Antibody variants against a Nocardiaceae hotdog domain-containing protein

The target is a hotdog domain-containing protein from Nocardiaceae: MYRATLPLTHRPARDGSAVEAAHVPAYLALELASQAWADALSHASAGRLTAMDVMIVNVTSNFSRELLVGVADVEVSVTKVGRSSFSVDVAIDQHGERAALASFTLVRVVDGSASALTEDHRRVLDTLR

The starting antibody Fv, with heavy and light chains each numbered sequentially: VH: QVQLQESGPGLVKPSETLSLTCTVSGFLDKNSRIHWVRQAPGKGLEWLGVITLSGLENYNTPFTSRLTISVDTSKNQFSLKLSSVTAADTAVYYCARSRFVPLDHWGQGTLVTVSS VL: EIVLTQSPDFQSVTPKEKVTITCRASQSYSLKLHWYQQKPDQSPKLLIKHAITLESGIPSRFSGSGSGTDFTLTINSLEAEDAATYYCQQSYGYPLTFGQGTKLEIK

Co-folded model of the target and the binder:
């Protein structure tokens, strides 16, 4: 399992209007979750398995609390490992409370084609269970 | 508390192999990584490489042909070997731990001088 | 390779002043930037992780900010003990890299 504390902030609106400073929209939380699993893979593999090696093929999410500007605690864990795919859960907590859980299914790709996970990949993913 | 200690010869002749050991006491787990960083006298920090407890390593590009980092998990010891050294390899060598990046614990460093 | 460029290389400062050190990344899309302090003849010490988060035991006069490619370390009321060299470091991509350092001296 991988853990980090990451900032959670707004982007400015395209029309220049003010964005509600306290509330963070769900799409920015999913961006944070993607940063988190990318970090987890890179850290676990010492850079040998990164976000550049995979494609997202499914995302499901549950938002149980309002997400606020500030910091968020993230936990990344691998839940399934298939032939060329694996699943990761990203839990997002704020102030000691669960705010979101996002589950990603990732496929290893080489030159645009799904490719089997190597034994080294499987060992790395096992450290994240 | 985690503590790291570098050890090895302070003087190495040109063309020989620089060999250092980092001994780690305290908490290490499967999420722990040991990095080697060096600092030439009066210069900045240069990242050399990293190793996991399972022996998976990554090296900075200029060093891929000369650098070997290894681990003996039974002793919590991490080795650095840098072959074919020159005066440019004179530096203080640090080992440092990360658990979830960044480098939160550092050894005291050991100066290695490459000289005839 | 991600190149980190710090500014300034050197600064002579008066105690109690606010000090700002910058770090510009050649590329970065996340807050995987960290700050270290190195006093003379000592090992580096982690000050700030993930651009903004103070490491445990670090005085609150230190703060970090920034995103994307531009990051800032701020010392809000400089103490004499803060005379040191400061390094930024990125962990977004391998190889890991450090900035060239910023040396602070007390006037």
């Amino acid at each position: 399992m991988y853990r980090a504390t990451l900032p959670l902030t707004h982007r400015p609106a395209r029309d220049g209007s003010a964005v509600e400073a306290a509330h963070v929209p769900a799409y920015l939380a999913l961006e944070l979750a993607s940063q988190a699993w990318a970090d987890a893979l890179s850290h676990a593999s010492a850079g040998r398995l990164t976000a550049m090696d995979v494609m997202i093929v499914n995302v499901t999410s549950n938002f149980s609390r309002e997400l606020l500007v500030g910091v968020a605690d993230v936990e990344v864990s691998v839940t399934k490992v298939g032939r060329s795919s694996f699943s990761v859960d990203v839990a997002i907590d704020q102030h000691g409370e669960r705010a979101a859980l996002a589950s990603f299914t990732l496929v290893r790709v080489v030159d645009g084609s799904a490719s089997a996970l190597t034994e080294d990949h499987r060992r790395v993913l096992d450290t994240l269970r | 508390q985690v503590q790291l200690q570098e050890s090895g010869p302070g003087l190495v002749k040109p063309s020989e192999t620089l060999s250092l050991t980092c001994t780690v006491s305290g908490f290490l787990d499967k999420n722990s990584r040991i990095h080697w960083v060096r600092q030439a006298p009066g210069k900045g920090l240069e990242w050399l490489g990293v190793i996991t407890l399972s022996g998976l390593e990554n090296y900075n590009t200029p060093f891929t042909s000369r650098l070997t980092i290894s681990v003996d998990t039974s002793k919590n010891q991490f080795s650095l070997k840098l072959s074919s050294v020159t005066a440019a390899d004179t530096a203080v060598y640090y080992c440092a731990r990360s658990r979830f990046v960044p480098l939160d614990h550092w050894g005291q460093g050991t100066l290695v001088t490459v000289s005839s | 390779e991600i190149v980190l460029t710090q500014s300034p290389d050197f600064q002579s400062v008066t105690p109690k002043e606010k000090v700002t050190i910058t770090c510009r990344a050649s590329q970065s899309y996340s807050l995987k930037l960290h700050w270290y302090q190195q006093k003379p003849d000592q090992s580096p010490k982690l000050l700030i992780k993930h651009a903004i988060t103070l490491e445990s035991g670090i005085p609150s006069r230190f703060s970090g900010s920034g995103s994307g490619t531009d990051f800032t370390l701020t010392i809000n009321s400089l103490e004499a003990e803060d005379a040191a060299t400061y390094y930024c470091q990125q962990s977004y991509g391998y190889p890991l890299t450090f900035g060239q350092g910023t040396k602070l001296e007390i006037k």

Every structure and binding outcome here comes from computation rather than experiment.

Step 1 puts leucine in place of both heavy Asn58 and heavy Phe100. We'd expect binding to be far weaker than the starting design's. Asn58 rests against target Ala46 and hydrogen bonds to its backbone, while Phe100 lies against target Tyr2 and Arg3. Leucine's side chain cannot hydrogen bond, but the variant has no reliable model to show which mutation matters.

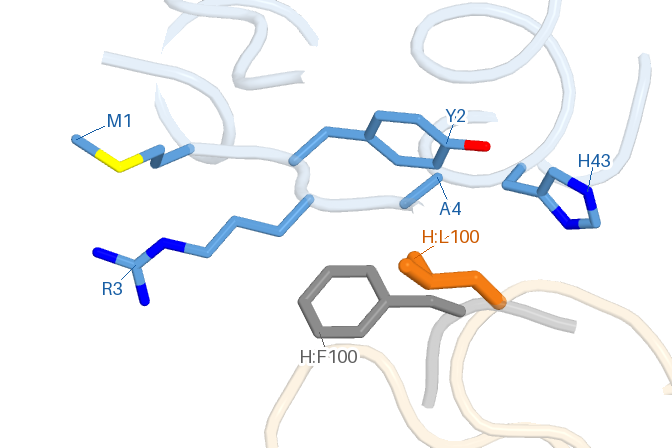
Leucine (orange) in place of heavy Phe100 (gray), with target Tyr2, Arg3 and Ala4 (blue). Throughout, dashed lines are the polar contacts of just the one model drawn; the discussion ignores those that don't recur across predictions.

Step 2 puts threonine in place of heavy Glu57 and serine in place of heavy Phe100. The predicted verdict for binding is improvement, and this becomes the running best. Position 57 keeps its backbone hydrogen bond to target Arg48. Ser100 fits against target Tyr2 and Ala4 and bonds to the Arg3 backbone, suggesting that a small hydroxyl side chain suits this strand. Elsewhere, heavy Asn31 gains a bond to the target Met1 backbone, and light His50 trades its bond to target Thr5 for contact with Pro7.

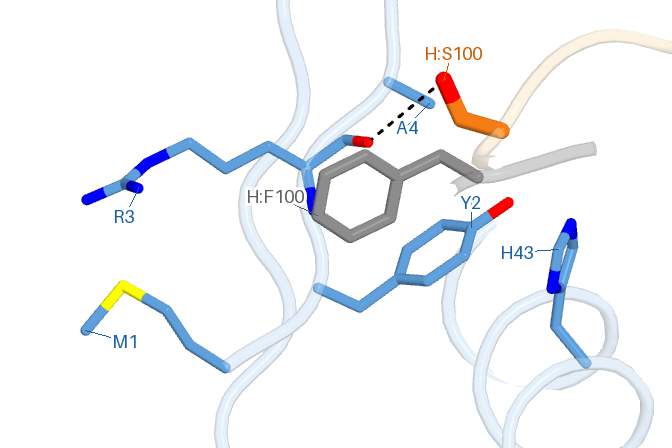
Serine in place of heavy Phe100, with target Tyr2, Arg3 and Ala4.

Step 3 puts tryptophan in place of heavy Val50 and aspartate in place of heavy Ser100. Relative to the running best, the pair greatly weakens the modelled association. Val50 only grazes target Ala46, and the new side chains cannot be placed with confidence. Tryptophan may crowd that loop, or aspartate's charge may sit badly beside the target's Arg3 backbone.

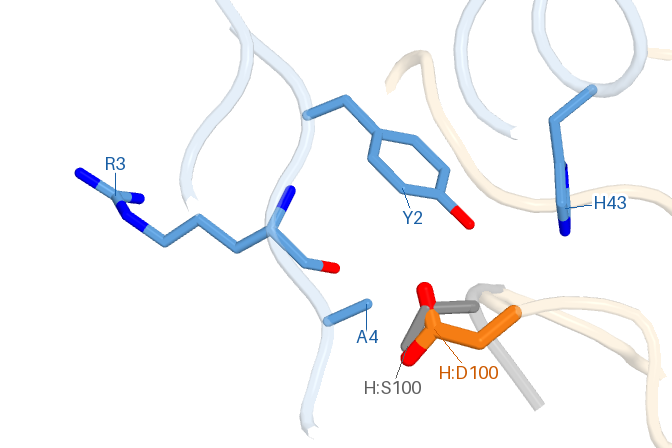
Aspartate in place of heavy Ser100, overlaid on the earlier pose, with target Tyr2, Arg3 and Ala4.

Step 4 puts histidine in place of heavy Asn31. It is predicted to leave binding about the same, so asparagine stays. Both residues hydrogen bond to the backbone of target Met1. His31 also bonds to target His43 through its own backbone, without evident benefit.

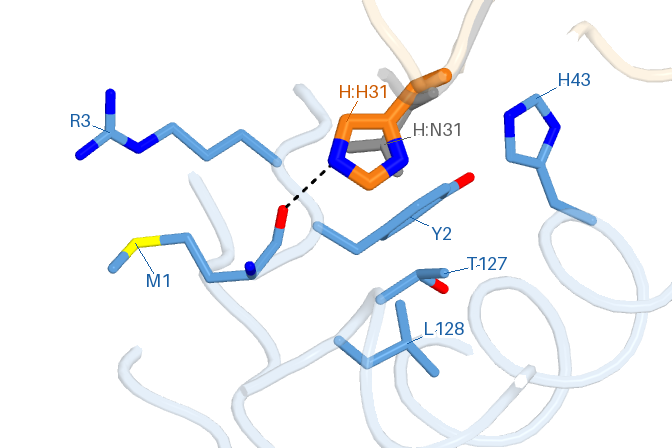
Histidine in place of heavy Asn31, with target Met1 and His43.

Step 5 puts glycine in place of heavy Leu56 and asparagine in place of heavy Ser100. The complex is expected to be much looser than with the running best, and no dependable arrangement emerges. Glycine removes the side chain that leans on target Ser45, and asparagine may be too large for serine's spot by target Arg3. Either could be responsible.

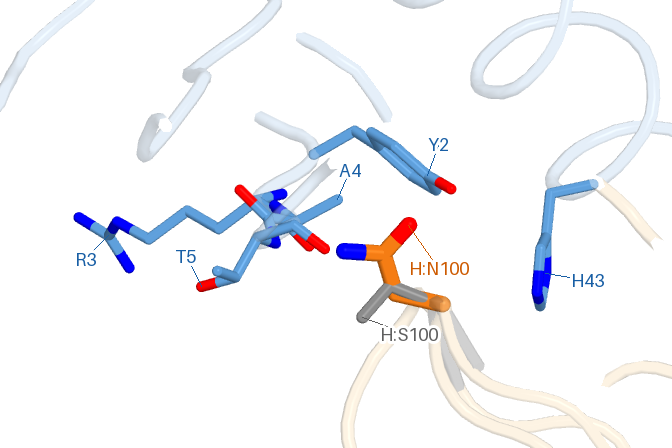
Asparagine in place of heavy Ser100, overlaid on the earlier pose, with target Tyr2, Arg3 and Ala4.

Step 6 puts valine in place of heavy Ser100. The variant shows poorer predicted binding. Valine still meets target Ala4 but loses Tyr2 and the bond to the Arg3 backbone, and heavy Lys30 loses its bond to target Thr127. This lone mutation supports the inference that serine's small size and hydroxyl are useful here.

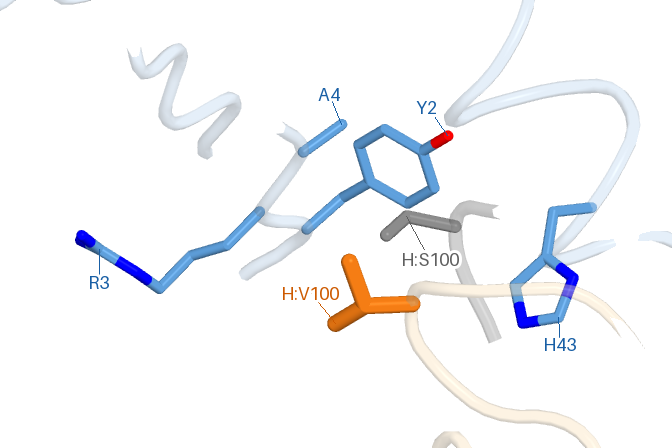
Valine in place of heavy Ser100, with target Tyr2, Arg3 and Ala4.

Step 7 puts asparagine in place of heavy Lys30 and tyrosine in place of heavy Asn58. We'd expect far weaker binding than the running best's. The original residues hydrogen bond to the backbones of target Thr127 and Ala46, respectively, while the new contacts are uncertain. As in step 1, losing Asn58 may be costly, although neither step changes it alone.

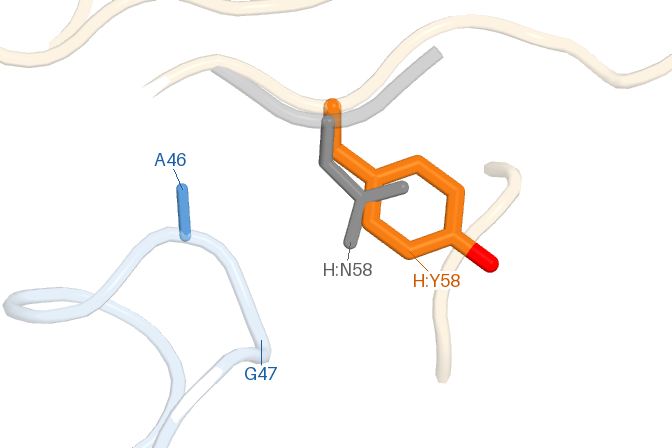
Tyrosine in place of heavy Asn58, with target Ala46 and Gly47.

Step 8 puts tyrosine in place of heavy Thr57 and histidine in place of light Tyr94. The computed verdict is severe impairment, with no trustworthy structure. Thr57 bonds through its backbone to target Arg48, and Tyr94 covers target Ala46 and Gly47. A bulky ring at 57 might disturb that bond, or the smaller, more polar histidine might cover the loop less well.

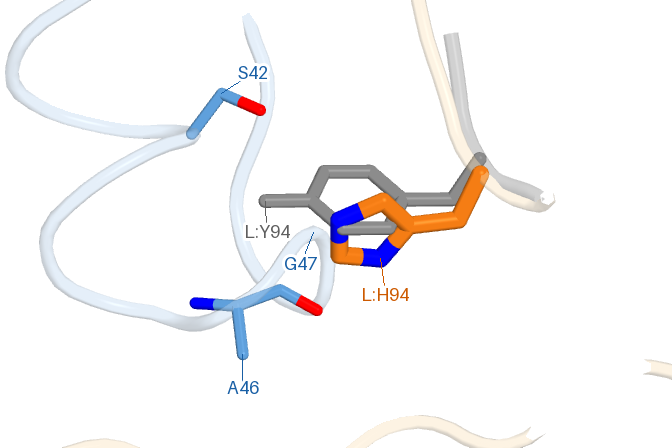
Histidine in place of light Tyr94, overlaid on the earlier pose, with target Ala46 and Gly47.

Step 9 puts tyrosine in place of heavy Lys30 and threonine in place of heavy Ser98. Relative to the running best, the pair sharply weakens the predicted association. Lys30 bonds to the target Thr127 backbone, and Ser98 only brushes target His43. Losing the lysine or adding a branch at 98 could be to blame, but the variant's geometry is too uncertain to tell.

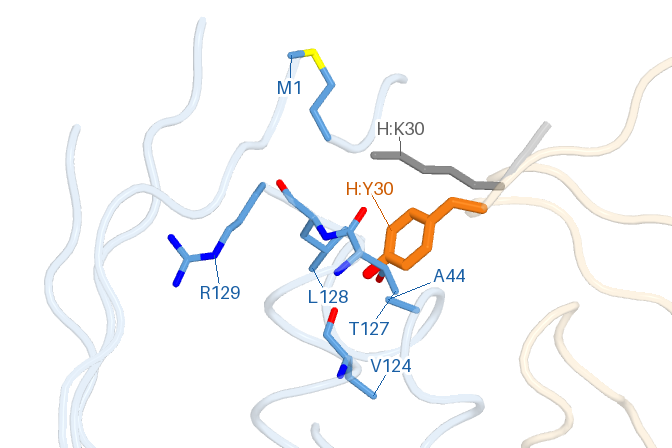
Tyrosine in place of heavy Lys30, overlaid on the earlier pose, with target Val124, Thr127 and Leu128.

Step 10 puts asparagine in place of heavy Ser98. It is predicted to strengthen binding and is carried forward. Both residues make only marginal contact with target His43, so the contacts do not explain the gain.

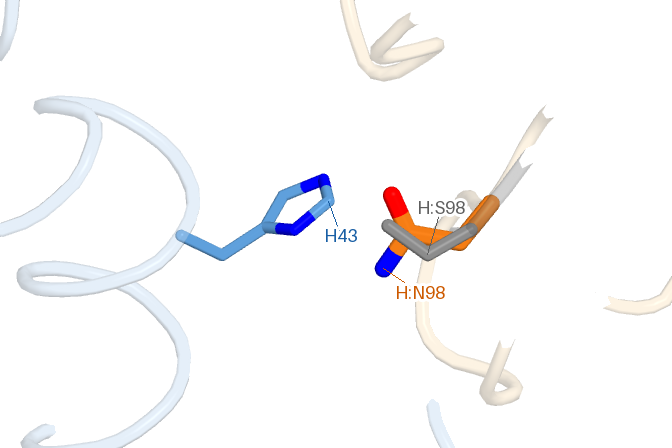
Asparagine in place of heavy Ser98, with target His43.

Step 11 puts leucine in place of heavy Thr57 and tyrosine in place of light Leu31. The modelled complex is looser than with the running best. Where Leu31 meets target Pro7, tyrosine also reaches target Leu6, Gln35 and Asp39, hydrogen bonding to the last. Leu57, however, loses the backbone bond to target Arg48 and only skims that loop. This loss may outweigh the added contacts, though the two effects cannot be separated.

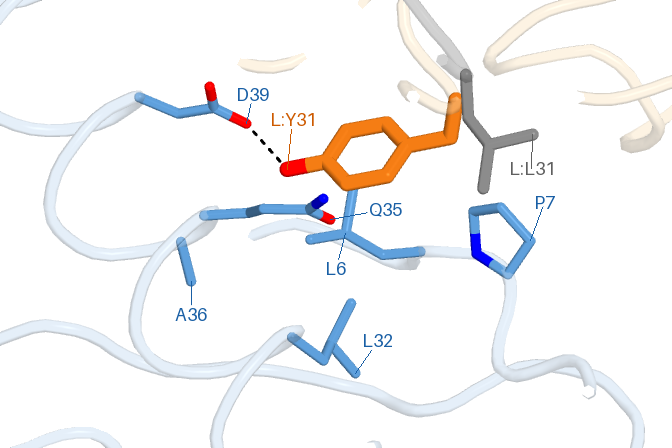
Tyrosine in place of light Leu31, with target Leu6, Pro7, Gln35 and Asp39.

Step 12 puts isoleucine in place of heavy Ser54. The variant shows better predicted binding and becomes the running best. Serine has no lasting contact, whereas isoleucine nestles against target Arg123, Val124 and Thr127 and bonds through its backbone to Arg123. A branched hydrophobic side chain plausibly suits the nonpolar parts of this helix face. Nearby, heavy Thr52 gains contact with target Ala46, while target Arg48 gains packing from heavy Leu56 and a side-chain hydrogen bond from heavy Thr57.

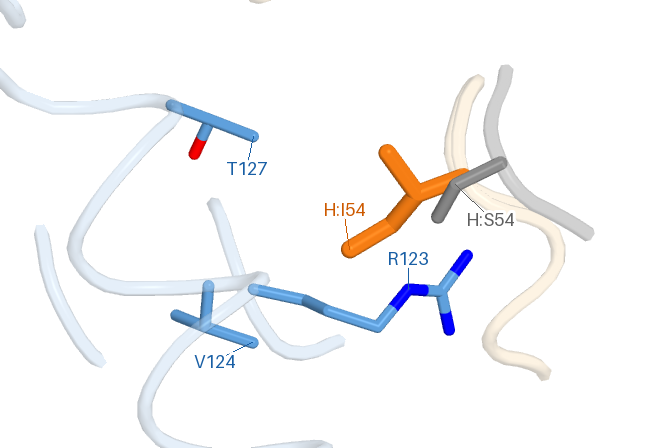
Isoleucine in place of heavy Ser54, with target Arg123, Val124 and Thr127.

Step 13 puts leucine in place of heavy Arg33 and isoleucine in place of light Tyr94. We'd expect binding on par with the running best's, and neither mutation is kept. Leucine stays against target His43 without arginine's hydrogen bonds to it, and isoleucine hardly reaches target Ala46 and Gly47, which tyrosine covers. Either those lost contacts contribute little, or the mutations offset each other.

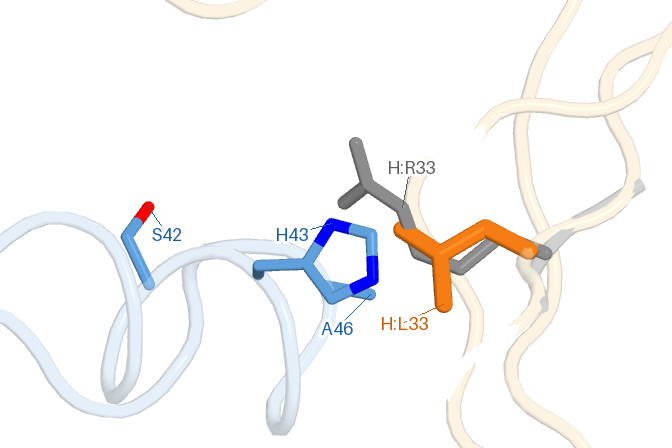
Leucine in place of heavy Arg33, with target Ser42, His43 and Ala46.

Step 14 puts serine in place of heavy Thr52. The predicted verdict is major impairment, and the variant cannot be positioned reliably. Threonine sits against target Ala46. Serine keeps the hydroxyl but lacks the methyl group, which may fill space there or steady the binder's loop.

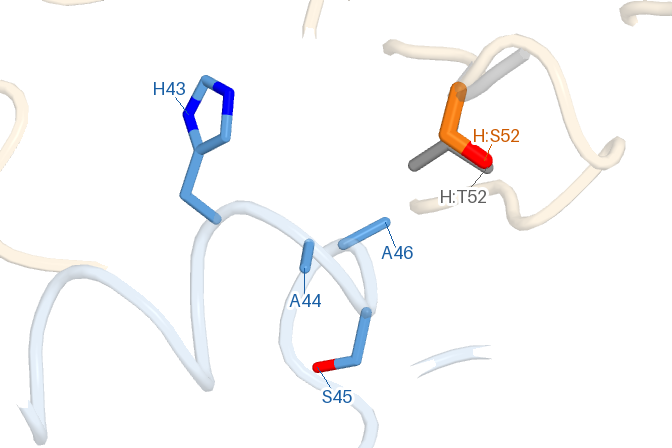
Serine in place of heavy Thr52, overlaid on the earlier pose, with target Ser45 and Ala46.

Step 15 puts valine in place of heavy Arg33 and phenylalanine in place of heavy Val101. Relative to the running best, the pair strengthens the computed association, and both are kept. Val33 touches target His43 without arginine's hydrogen bonds, and Phe101 just reaches target Tyr2, where Val101 has no consistent contact. As in step 13, heavy Thr57 loses its side-chain bond to target Arg48. These contacts do not readily explain the gain, and neither mutation can take sole credit.

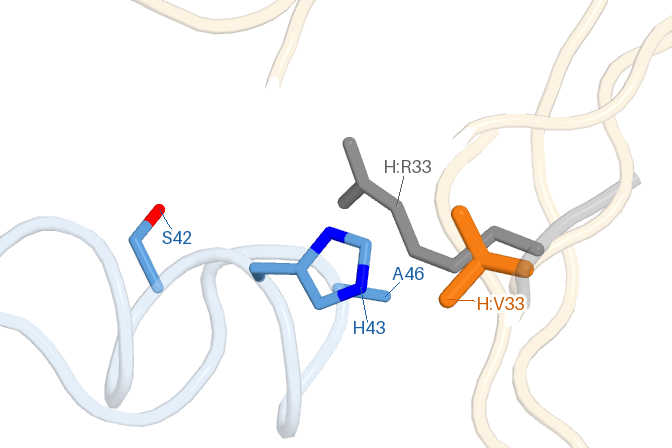
Valine in place of heavy Arg33, with target Ser42, His43 and Ala46.

The best design overall carries heavy Val33, Ile54, Thr57, Asn98, Ser100 and Phe101. Its interface is modelled with confidence, and its predicted binding is far better than the starting design's.

Its sequence: VH: QVQLQESGPGLVKPSETLSLTCTVSGFLDKNSVIHWVRQAPGKGLEWLGVITLIGLTNYNTPFTSRLTISVDTSKNQFSLKLSSVTAADTAVYYCARNRSFPLDHWGQGTLVTVSS VL: EIVLTQSPDFQSVTPKEKVTITCRASQSYSLKLHWYQQKPDQSPKLLIKHAITLESGIPSRFSGSGSGTDFTLTINSLEAEDAATYYCQQSYGYPLTFGQGTKLEIK

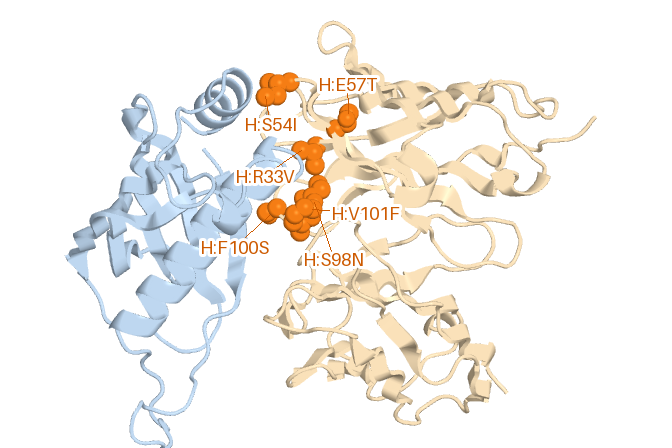
The whole final complex, with the target pale blue, the binder pale orange and side chains that differ from the start as orange spheres.

For this target, the predictions favor a small hydroxyl side chain at heavy 100 beside the target's Tyr2 to Ala4 strand, a branched hydrophobic one at heavy 54 on its Arg123 to Thr127 helix, threonine at heavy 52 against its Ala46, and asparagine at heavy 98. Single mutations support each choice. Paired mutations suggest, less firmly, keeping heavy Leu56, Thr57 and Asn58 along target Ser45 to Arg48, and combining a compact nonpolar residue at heavy 33 with an aromatic one at heavy 101. The unchanged light chain adds a salt bridge from Lys32 to target Asp39 and packing around target Pro7. The predictions disfavor shrinking heavy Thr52 to serine or giving heavy 100 a valine, and they suggest caution with any mutation that gives up the hydrogen bonds made by heavy 57 and 58.